The target is a bacterial Sel1 repeat family protein.

Target sequence: MLFELGMTYATGRDVPADLVSAHKWFNLAAMKGNRDAVRYRKEISEEMTSADIAEAQRAAREWLTMQ

Starting nanobody, numbered sequentially along the chain: QVQLVESGGSLVQPGGSLRLSCAASGRTLSNDNVGWFRQAPGKEREFVAAINSSGGNKNYADSAKGRFTLSRDNTKNTVYLQMNSLKPDDTAVYYCAAARRIVPTRRPERYDYWGQGTQVTVSS

Predicted complex (target, then binder):
């Protein structure tokens, strides 16, 4: 689920591509031990600004507080 | 052996259109990010556009946005660059490049395979 959301937003499948959202979901999947999420987070981070990455990290923390 | 072959470059008048093709052999592009770069005489190679493997994530240089359109046909192992409203500043050798990635990249050093290039000349 989390990893698939990351892939959906990274690839633009069924939704417009959004690397901030993709990074958020890969972050959360990586926390659960998904190794592909770690690799793809690194890949997409190369195409993101520092501000975009910070926003993705903030959004991941926000999602965790809503669990 | 992996080969990328560009085609479709020609001489056109300003305002004209061209469609460039990037066809691969020895490798299936369906898992690749494909990028287009161009180099004019005396200039550094610059990013033009890139498309991810599914076609759902595309990235255009500011100079290309609104005029150039990427598409791919994985059944033909080919990526296309449709270039409209061409200007003399678009004159360059155009190269396609491929790498296994999930998102497009503007960074030429991230591409593993490169074509030989096709010449586009926009002149009255």
């Amino acid at each position: 689920m989390l990893f698939e959301l990351g892939m959906t937003y990274a690839t633009g499948r069924d939704v417009p591509a959004d690397l901030v959202s993709a990074h958020k979901w890969f972050n959360l999947a990586a926390m659960k031990g998904n190794r592909d999420a770690v690799r793809y987070r690194k890949e997409i981070s190369e195409e993101m600004t520092s501000a975009d990455i910070a926003e993705a990290q903030r959004a991941a923390r926000e999602w965790l507080t809503m669990q | 052996q992996v080969q990328l072959v560009e085609s479709g470059g020609s001489l056109v008048q300003p305002g004209g259109s061209l469609r460039l093709s990037c066809a691969a052999s020895g490798r299936t592009l369906s898992n690749d990010n494909v990028g287009w770069f161009r180099q004019a005489p005396g200039k550094e190679r610059e990013f033009v556009a890139a498309i991810n493997s599914s076609g759902g994530n595309k990235n255009y240089a500011d100079s290309a946005k609104g005029r150039f359109t990427l598409s791919r046909d994985n059944t033909k192992n080919t990526v296309y660059l449709q270039m409209n409203s061409l200007k003399p500043d678009d004159t360059a050798v155009y190269y396609c490049a491929a790498a296994r990635r999930i998102v497009p990249t503007r960074r030429p050093e991230r591409y593993d395979y490169w074509g030989q290039g096709t010449q586009v000349t926009v002149s009255s």

All structures and binding outcomes described here are computational predictions, and none has been measured.

The first mutant changes arginine 101 to glutamate in the nanobody's CDR3, and predicted affinity decreases sharply. In the starting design, which serves as the baseline, Arg101 forms salt bridges with Glu43, Glu46 and Glu47 on a target helix and hydrogen bonds to the Glu43 backbone. The mutant cannot be placed reliably on the target, probably because the new negative charge is repelled by this acidic patch.

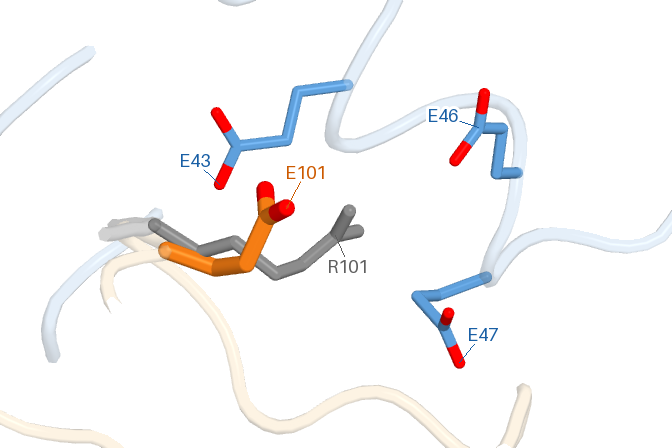
Arginine 101 to glutamate beside target Glu43, Glu46 and Glu47, with the old side chain in gray, the new one in orange and target residues in blue. Only one of the repeated predictions is pictured each time, with dashes for its possible hydrogen bonds; the discussion ignores those that don't recur across predictions.

Changing valine 103 to leucine and arginine 110 to serine, both in CDR3, makes predicted binding much weaker. Val103 sits against target Ala10, Glu43 and Ile44 and makes a backbone hydrogen bond to Glu43, while Arg110 pairs with target Glu46. No dependable bound arrangement emerges. Leucine may crowd the valine site and serine cannot form a salt bridge, but their effects are not separated.

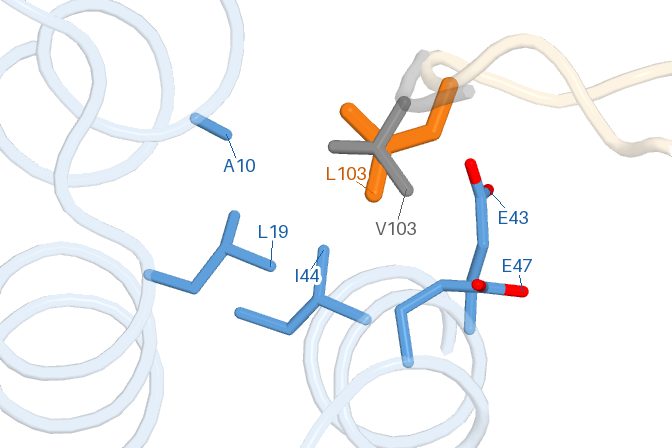
Valine 103 to leucine, with target Ala10, Leu19, Glu43, Ile44 and Glu47.

With serine 54 changed to asparagine in CDR2, predicted affinity increases. Serine only grazes Thr11 of the target, and the longer asparagine also brushes Arg13 in the adjoining target loop. Such light contacts do not clearly account for the gain. This mutant becomes the baseline.

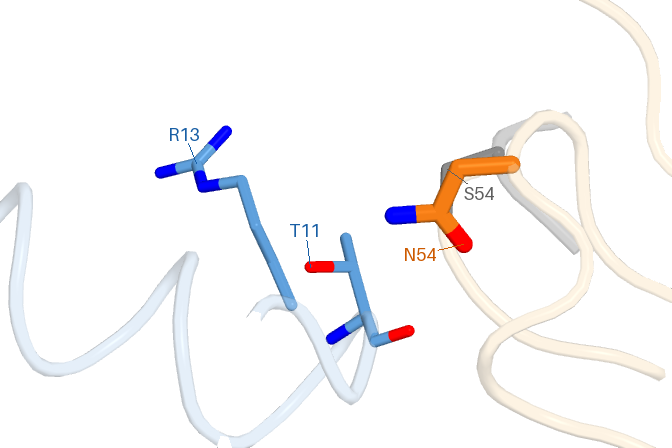
Serine 54 to asparagine, near target Thr11 and Arg13.

Lysine 58 to threonine in CDR2, together with isoleucine 102 to leucine in CDR3, is predicted to be advantageous. Neither residue at 58 has a lasting target contact. Leu102 keeps the packing against target Met7, Phe26 and Tyr40 and the backbone hydrogen bond to Glu43, while exchanging Ile44 for Ala10 and Thr11. Its different branching may fit this largely hydrophobic pocket better, although it is not tested alone. Both mutations enter the baseline.

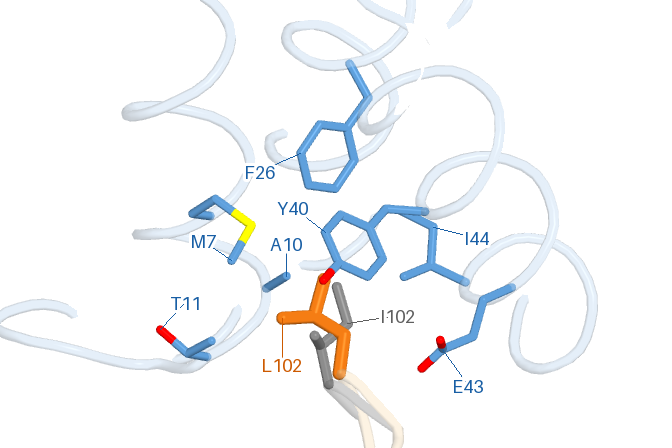
Isoleucine 102 to leucine among target Met7, Ala10, Thr11, Phe26, Tyr40 and Ile44.

A mutant combining asparagine 54 to aspartate, arginine 101 to glycine and leucine 102 to proline has far lower predicted affinity. Asp54 remains peripheral, but glycine gives up the salt bridges of Arg101. Proline, which has no backbone amide hydrogen, loses the hydrogen bond to target Glu43 and the packing on Met7, Ala10 and Thr11. The nanobody shifts, and its Asn57 lets go of target Ala10 and Ala17. New contacts, including a salt bridge from nanobody Arg107 to target Glu46, apparently do not compensate.

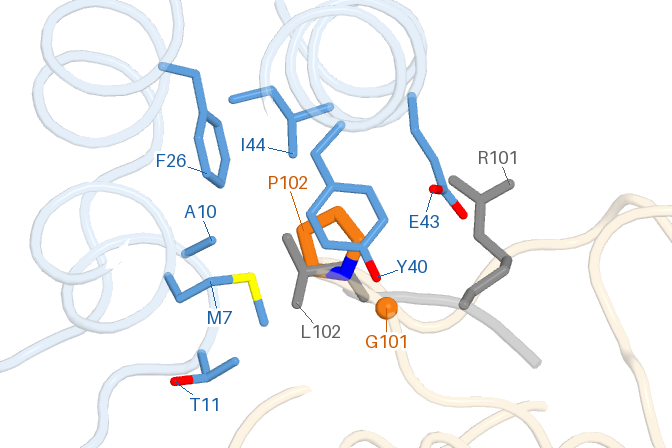
Leucine 102 to proline and arginine 101 to glycine, with target Met7, Phe26, Tyr40, Glu43 and Ile44.

Predicted binding is much weaker with asparagine 52 to tyrosine and glycine 56 to alanine in CDR2, plus proline 104 to methionine in CDR3. Tyr52 rests on target Thr11 but lacks the asparagine's hydrogen bond to that residue's backbone. Ala56 loses the glycine's faint contacts, and Met104, like proline, only skims target Glu47. Nanobody Asn57 also loses its hydrogen bond to the target Ala10 backbone, suggesting that the polar attachment of CDR2 is undone.

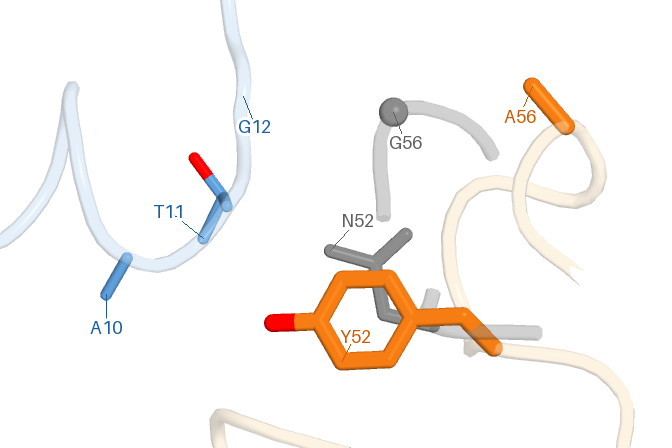
Asparagine 52 to tyrosine and glycine 56 to alanine, near target Ala10, Thr11 and Gly12.

Leucine 102 to aspartate with arginine 107 to isoleucine, both in CDR3, is predicted to be severely damaging. The nanobody binds differently in the model, with Asp102 making no persistent contact, as expected if the hydrophobic pocket disfavors a charge. Arg107 lies against target Glu46 and hydrogen bonds to its backbone, whereas Ile107 settles on target Tyr40 and Ile44. Either mutation could drive the rearrangement.

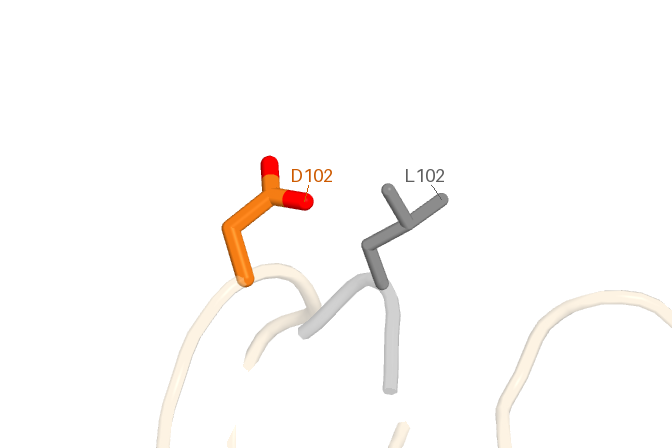
Leucine 102 to aspartate, with the old binder superposed on the new pose and no target residue close enough to draw.

When asparagine 57 and proline 104 both change to tyrosine, predicted affinity decreases greatly. Tyr57 keeps the contact with target Ala17 but not the hydrogen bond to the Ala10 backbone, which a short amide is better shaped to make. Tyr104 adds nothing to the marginal contact with target Glu47. The nanobody also loses the hydrogen bond from Asn52 to target Thr11 and the salt bridge from Arg101 to target Glu43.

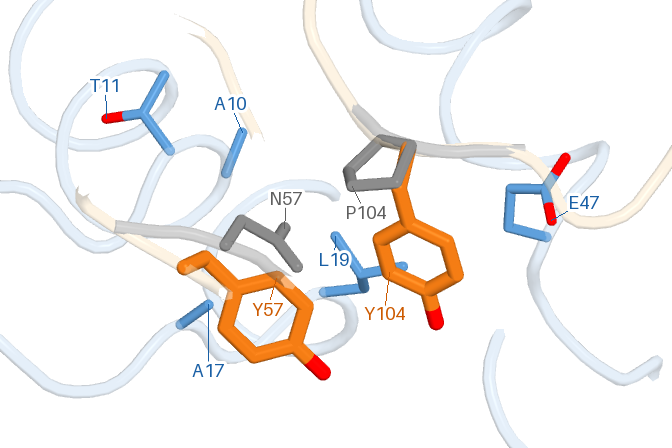
Asparagine 57 to tyrosine and proline 104 to tyrosine, with target Ala10, Thr11, Ala17 and Glu47.

Asparagine 33 to alanine in CDR1 and asparagine 54 to aspartate are predicted to be tolerated together, with essentially no change in binding. Position 33 does not engage the target in either form. Asp54 brushes target Thr11 and Arg13 just as asparagine does, forming no salt bridge despite the nearby positive charge. The baseline is retained.

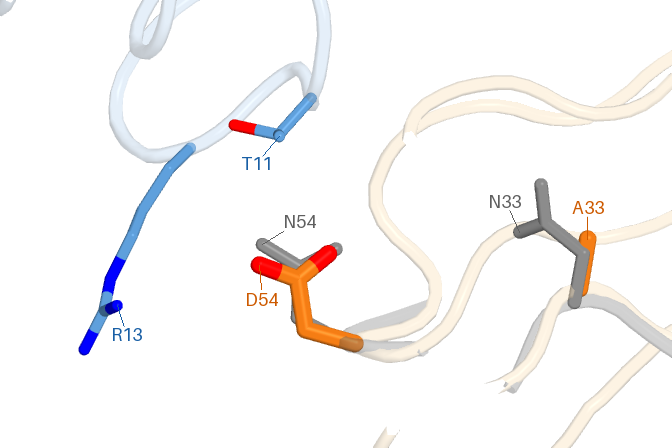
Asparagine 54 to aspartate and asparagine 33 to alanine, with target Thr11 and Arg13.

The combination of glycine 56 to leucine and threonine 105 to phenylalanine lowers predicted affinity markedly. Leu56 leans on target Gly12, and in CDR3 the hydrogen bond from Thr105 to target Glu47 gives way to a ring lying across Glu43, Glu46 and Glu47. Nanobody Arg101 loses its salt bridges to Glu43 and Glu47, and Arg107 its hydrogen bond to Glu46. A nonpolar ring plausibly displaces the partners these carboxylates need, though Leu56 may contribute.

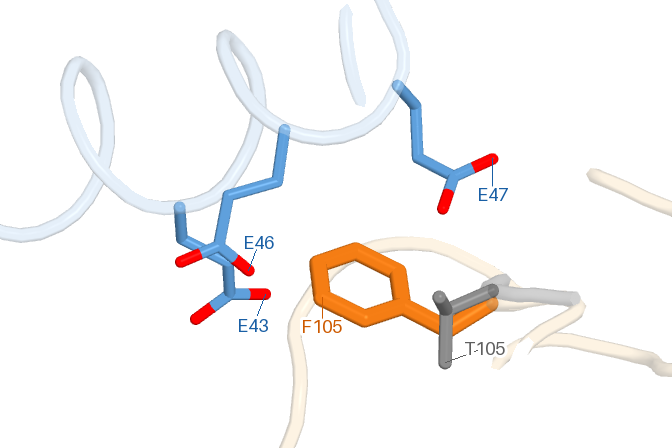
Threonine 105 to phenylalanine beside target Glu43, Glu46 and Glu47.

Valine 103 to alanine, on its own, is predicted to be highly damaging. The smaller side chain only grazes target Ala10, Leu19, Glu43 and Ile44. The backbone hydrogen bond to Glu43 disappears, as does the salt bridge between that glutamate and nanobody Arg101. Valine therefore appears both to fill a hydrophobic space and to hold its neighbors in position.

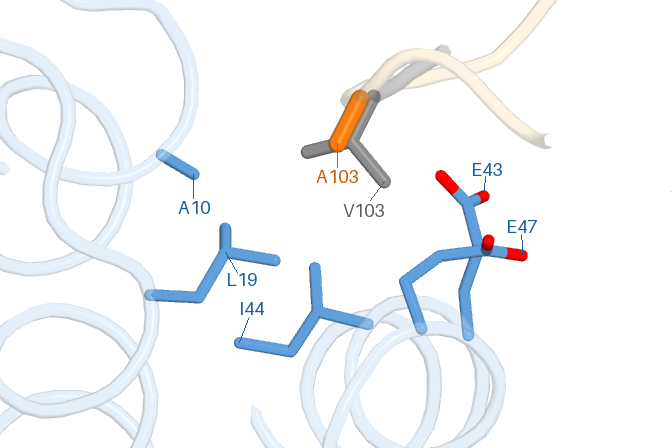
Valine 103 to alanine, with target Ala10, Leu19, Glu43, Ile44 and Glu47.

For asparagine 33 to alanine, serine 53 to proline and threonine 58 back to lysine, predicted binding is stronger. None of these positions has a stable target contact before or after, so the contacts offer no explanation. Proline might stiffen CDR2 in a useful shape, but its contribution is not isolated. All three mutations are carried into the baseline.

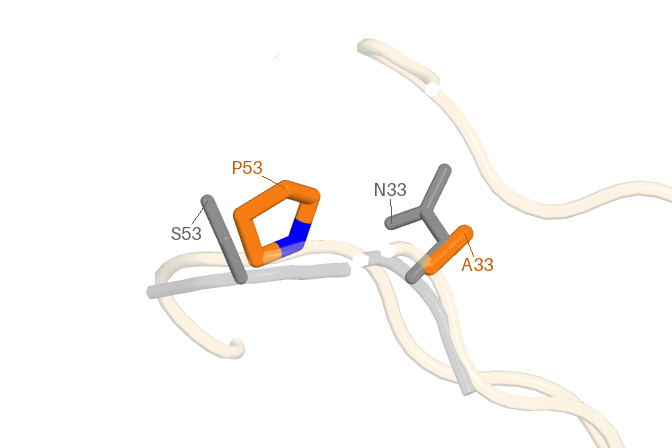
Asparagine 33 to alanine and serine 53 to proline, with no target residue close enough to draw.

Predicted affinity decreases when leucine 102 alone changes to phenylalanine. The ring stays against target Met7, Ala10, Phe26 and Tyr40, and the backbone hydrogen bond to Glu43 survives. It gains packing on Glu43 and Ile44 but loses Thr11. The pocket seems to accommodate an aromatic side chain while fitting the smaller leucine better.

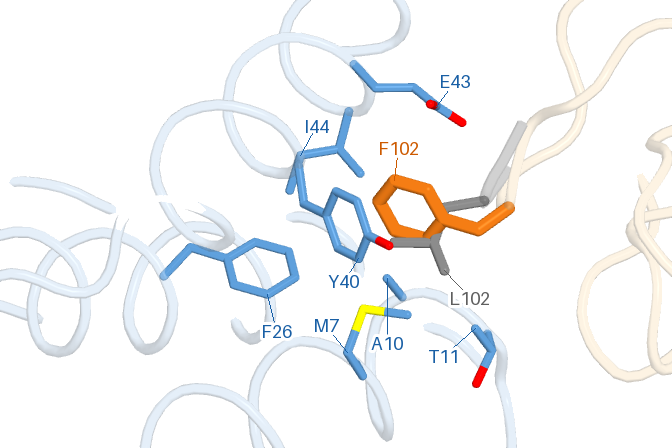
Leucine 102 to phenylalanine among target Met7, Ala10, Thr11, Phe26, Tyr40, Glu43 and Ile44.

Combining asparagine 54 to aspartate, glycine 56 to phenylalanine and leucine 102 to phenylalanine gives much weaker predicted binding. Phe102 makes the same contacts as in the single mutant, and Asp54 stays marginal. Phe56 presses on target Gly12 and Arg13, and nanobody Arg101 loses its salt bridge to target Glu43. Because Asp54 is tolerated in another mutant, bulk at 56 is the likelier source of the additional loss.

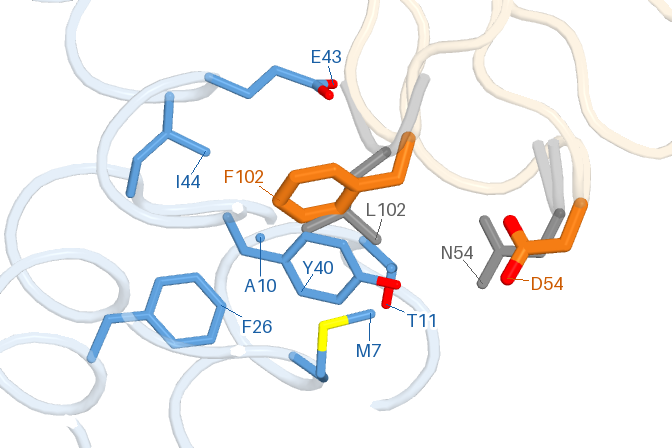
Leucine 102 to phenylalanine and asparagine 54 to aspartate, with target Met7, Thr11, Phe26, Tyr40 and Glu43.

Asparagine 52 to lysine, leucine 102 to proline and proline 104 to isoleucine together bring a large decrease in predicted affinity. Lys52 touches target Thr11 without hydrogen bonding, Pro102 occupies the pocket but cannot donate a hydrogen bond to target Glu43, and Ile104 makes no lasting contact. The nanobody moves, bringing its Asn31 and Pro53 onto target Met7. Its Asn57 detaches from target Ala10 and Ala17 and its Arg101 from target Glu46, so the new packing seems a poor exchange.

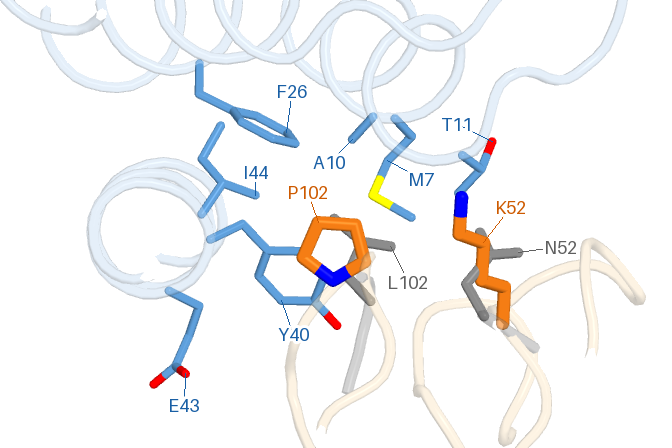
Leucine 102 to proline and asparagine 52 to lysine, with target Met7, Ala10, Thr11, Phe26, Tyr40 and Glu43.

Predicted binding is weaker with proline 53 to serine, asparagine 54 to serine and, in CDR3, arginine 100 to asparagine. Positions 53 and 100 have no sustained target contact, and Ser54 brushes target Thr11 and Arg13 as asparagine does. The contacts leave the loss unexplained, although it agrees with the earlier predicted gain from Asn54.

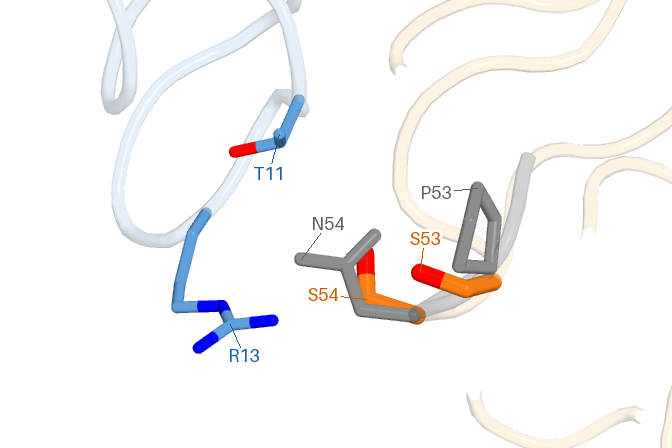
Asparagine 54 to serine and proline 53 to serine, with target Thr11 and Arg13.

The mutant with asparagine 54 to tyrosine, leucine 102 to phenylalanine and arginine 107 to glutamate shows a steep fall in predicted affinity. Its position on the target is too uncertain to assign contacts. Phe102 alone costs less, which implicates the other mutations. Replacing the arginine that contacts target Glu46 with a like-charged carboxylate is probably repulsive, but an effect of the bulky Tyr54 cannot be excluded.

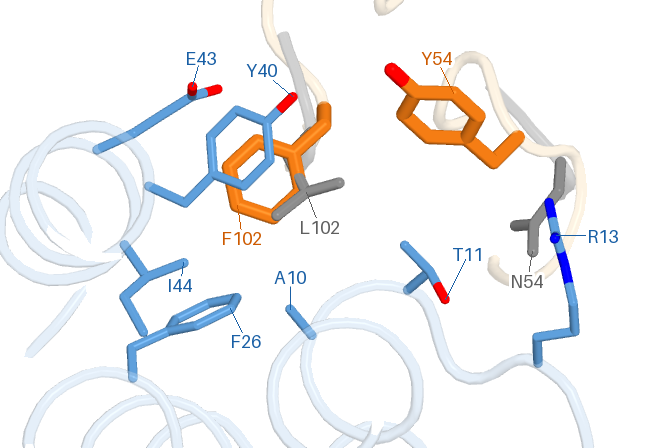
Leucine 102 to phenylalanine and asparagine 54 to tyrosine, with target Thr11, Arg13, Phe26, Tyr40 and Glu43.

Arginine 101 to tyrosine is predicted to be very damaging. Tyrosine still lies against target Glu43 and hydrogen bonds to Glu46, but the arginine's salt bridges are gone. Nanobody Val103 trades its packing and hydrogen bond with Glu43 for contact with Glu47, and Arg107 gains a salt bridge to Glu46. Together with the glutamate and glycine mutants, this suggests that position 101 needs positive charge.

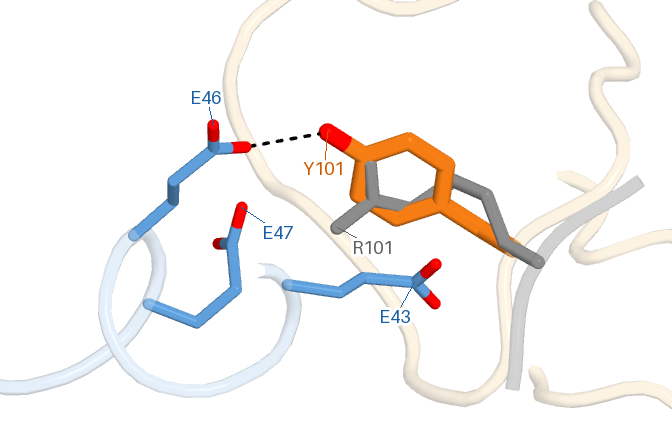
Arginine 101 to tyrosine beside target Glu43, Glu46 and Glu47.

Changing proline 104 to leucine makes predicted binding far weaker. Both residues only skim target Glu47, yet nanobody Asn57 loses its hold on target Ala10 and Ala17, and Arg101 its salt bridge to target Glu43. Proline probably acts indirectly by constraining the shape of CDR3, which would also fit the mutants carrying methionine, tyrosine or isoleucine here.

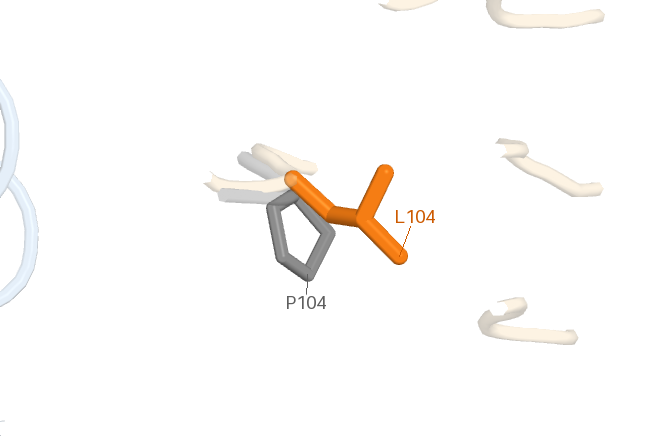
Proline 104 to leucine, with no target residue close enough to draw.

The best design overall is the standing baseline, with a confidently modelled interface and much stronger predicted binding than the start. It carries asparagine 33 to alanine, serine 53 to proline, serine 54 to asparagine and isoleucine 102 to leucine.

Final sequence: QVQLVESGGSLVQPGGSLRLSCAASGRTLSNDAVGWFRQAPGKEREFVAAINPNGGNKNYADSAKGRFTLSRDNTKNTVYLQMNSLKPDDTAVYYCAAARRLVPTRRPERYDYWGQGTQVTVSS

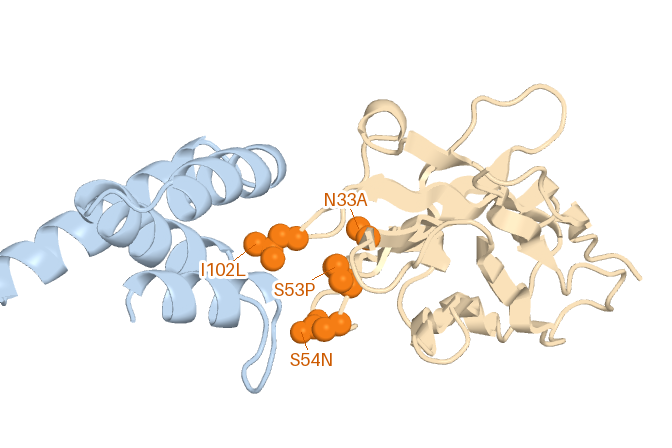
The final complex, with the target in pale blue, the nanobody in pale orange and side chains that differ from the start as orange spheres.

Against this target, the predictions favor a CDR3 that combines positive charge with closely fitted aliphatic side chains. Nanobody Arg101 meets target Glu43, Glu46 and Glu47, supported by Thr105, Arg107 and Arg110, although these supporting residues are mutated only in combinations. Leucine at 102 suits the target pocket of Met7, Ala10, Thr11, Phe26 and Tyr40, and valine at 103 covers target Ala10 and Ile44. Both make backbone hydrogen bonds to target Glu43, and Pro104 appears to maintain the loop's shape. In CDR2, the predictions favor asparagines at 52 and 57 to hydrogen bond with the target backbone at Thr11 and Ala10, with asparagine at 54 and glycine at 56.

The predictions disfavor acidic or bulky uncharged residues facing the target glutamates, a charge, ring or proline at 102, a change of size at 103, replacement of Pro104, and extra bulk at 52, 56 or 57. Added packing generally fails to raise predicted affinity when it comes at the cost of these hydrogen bonds and salt bridges.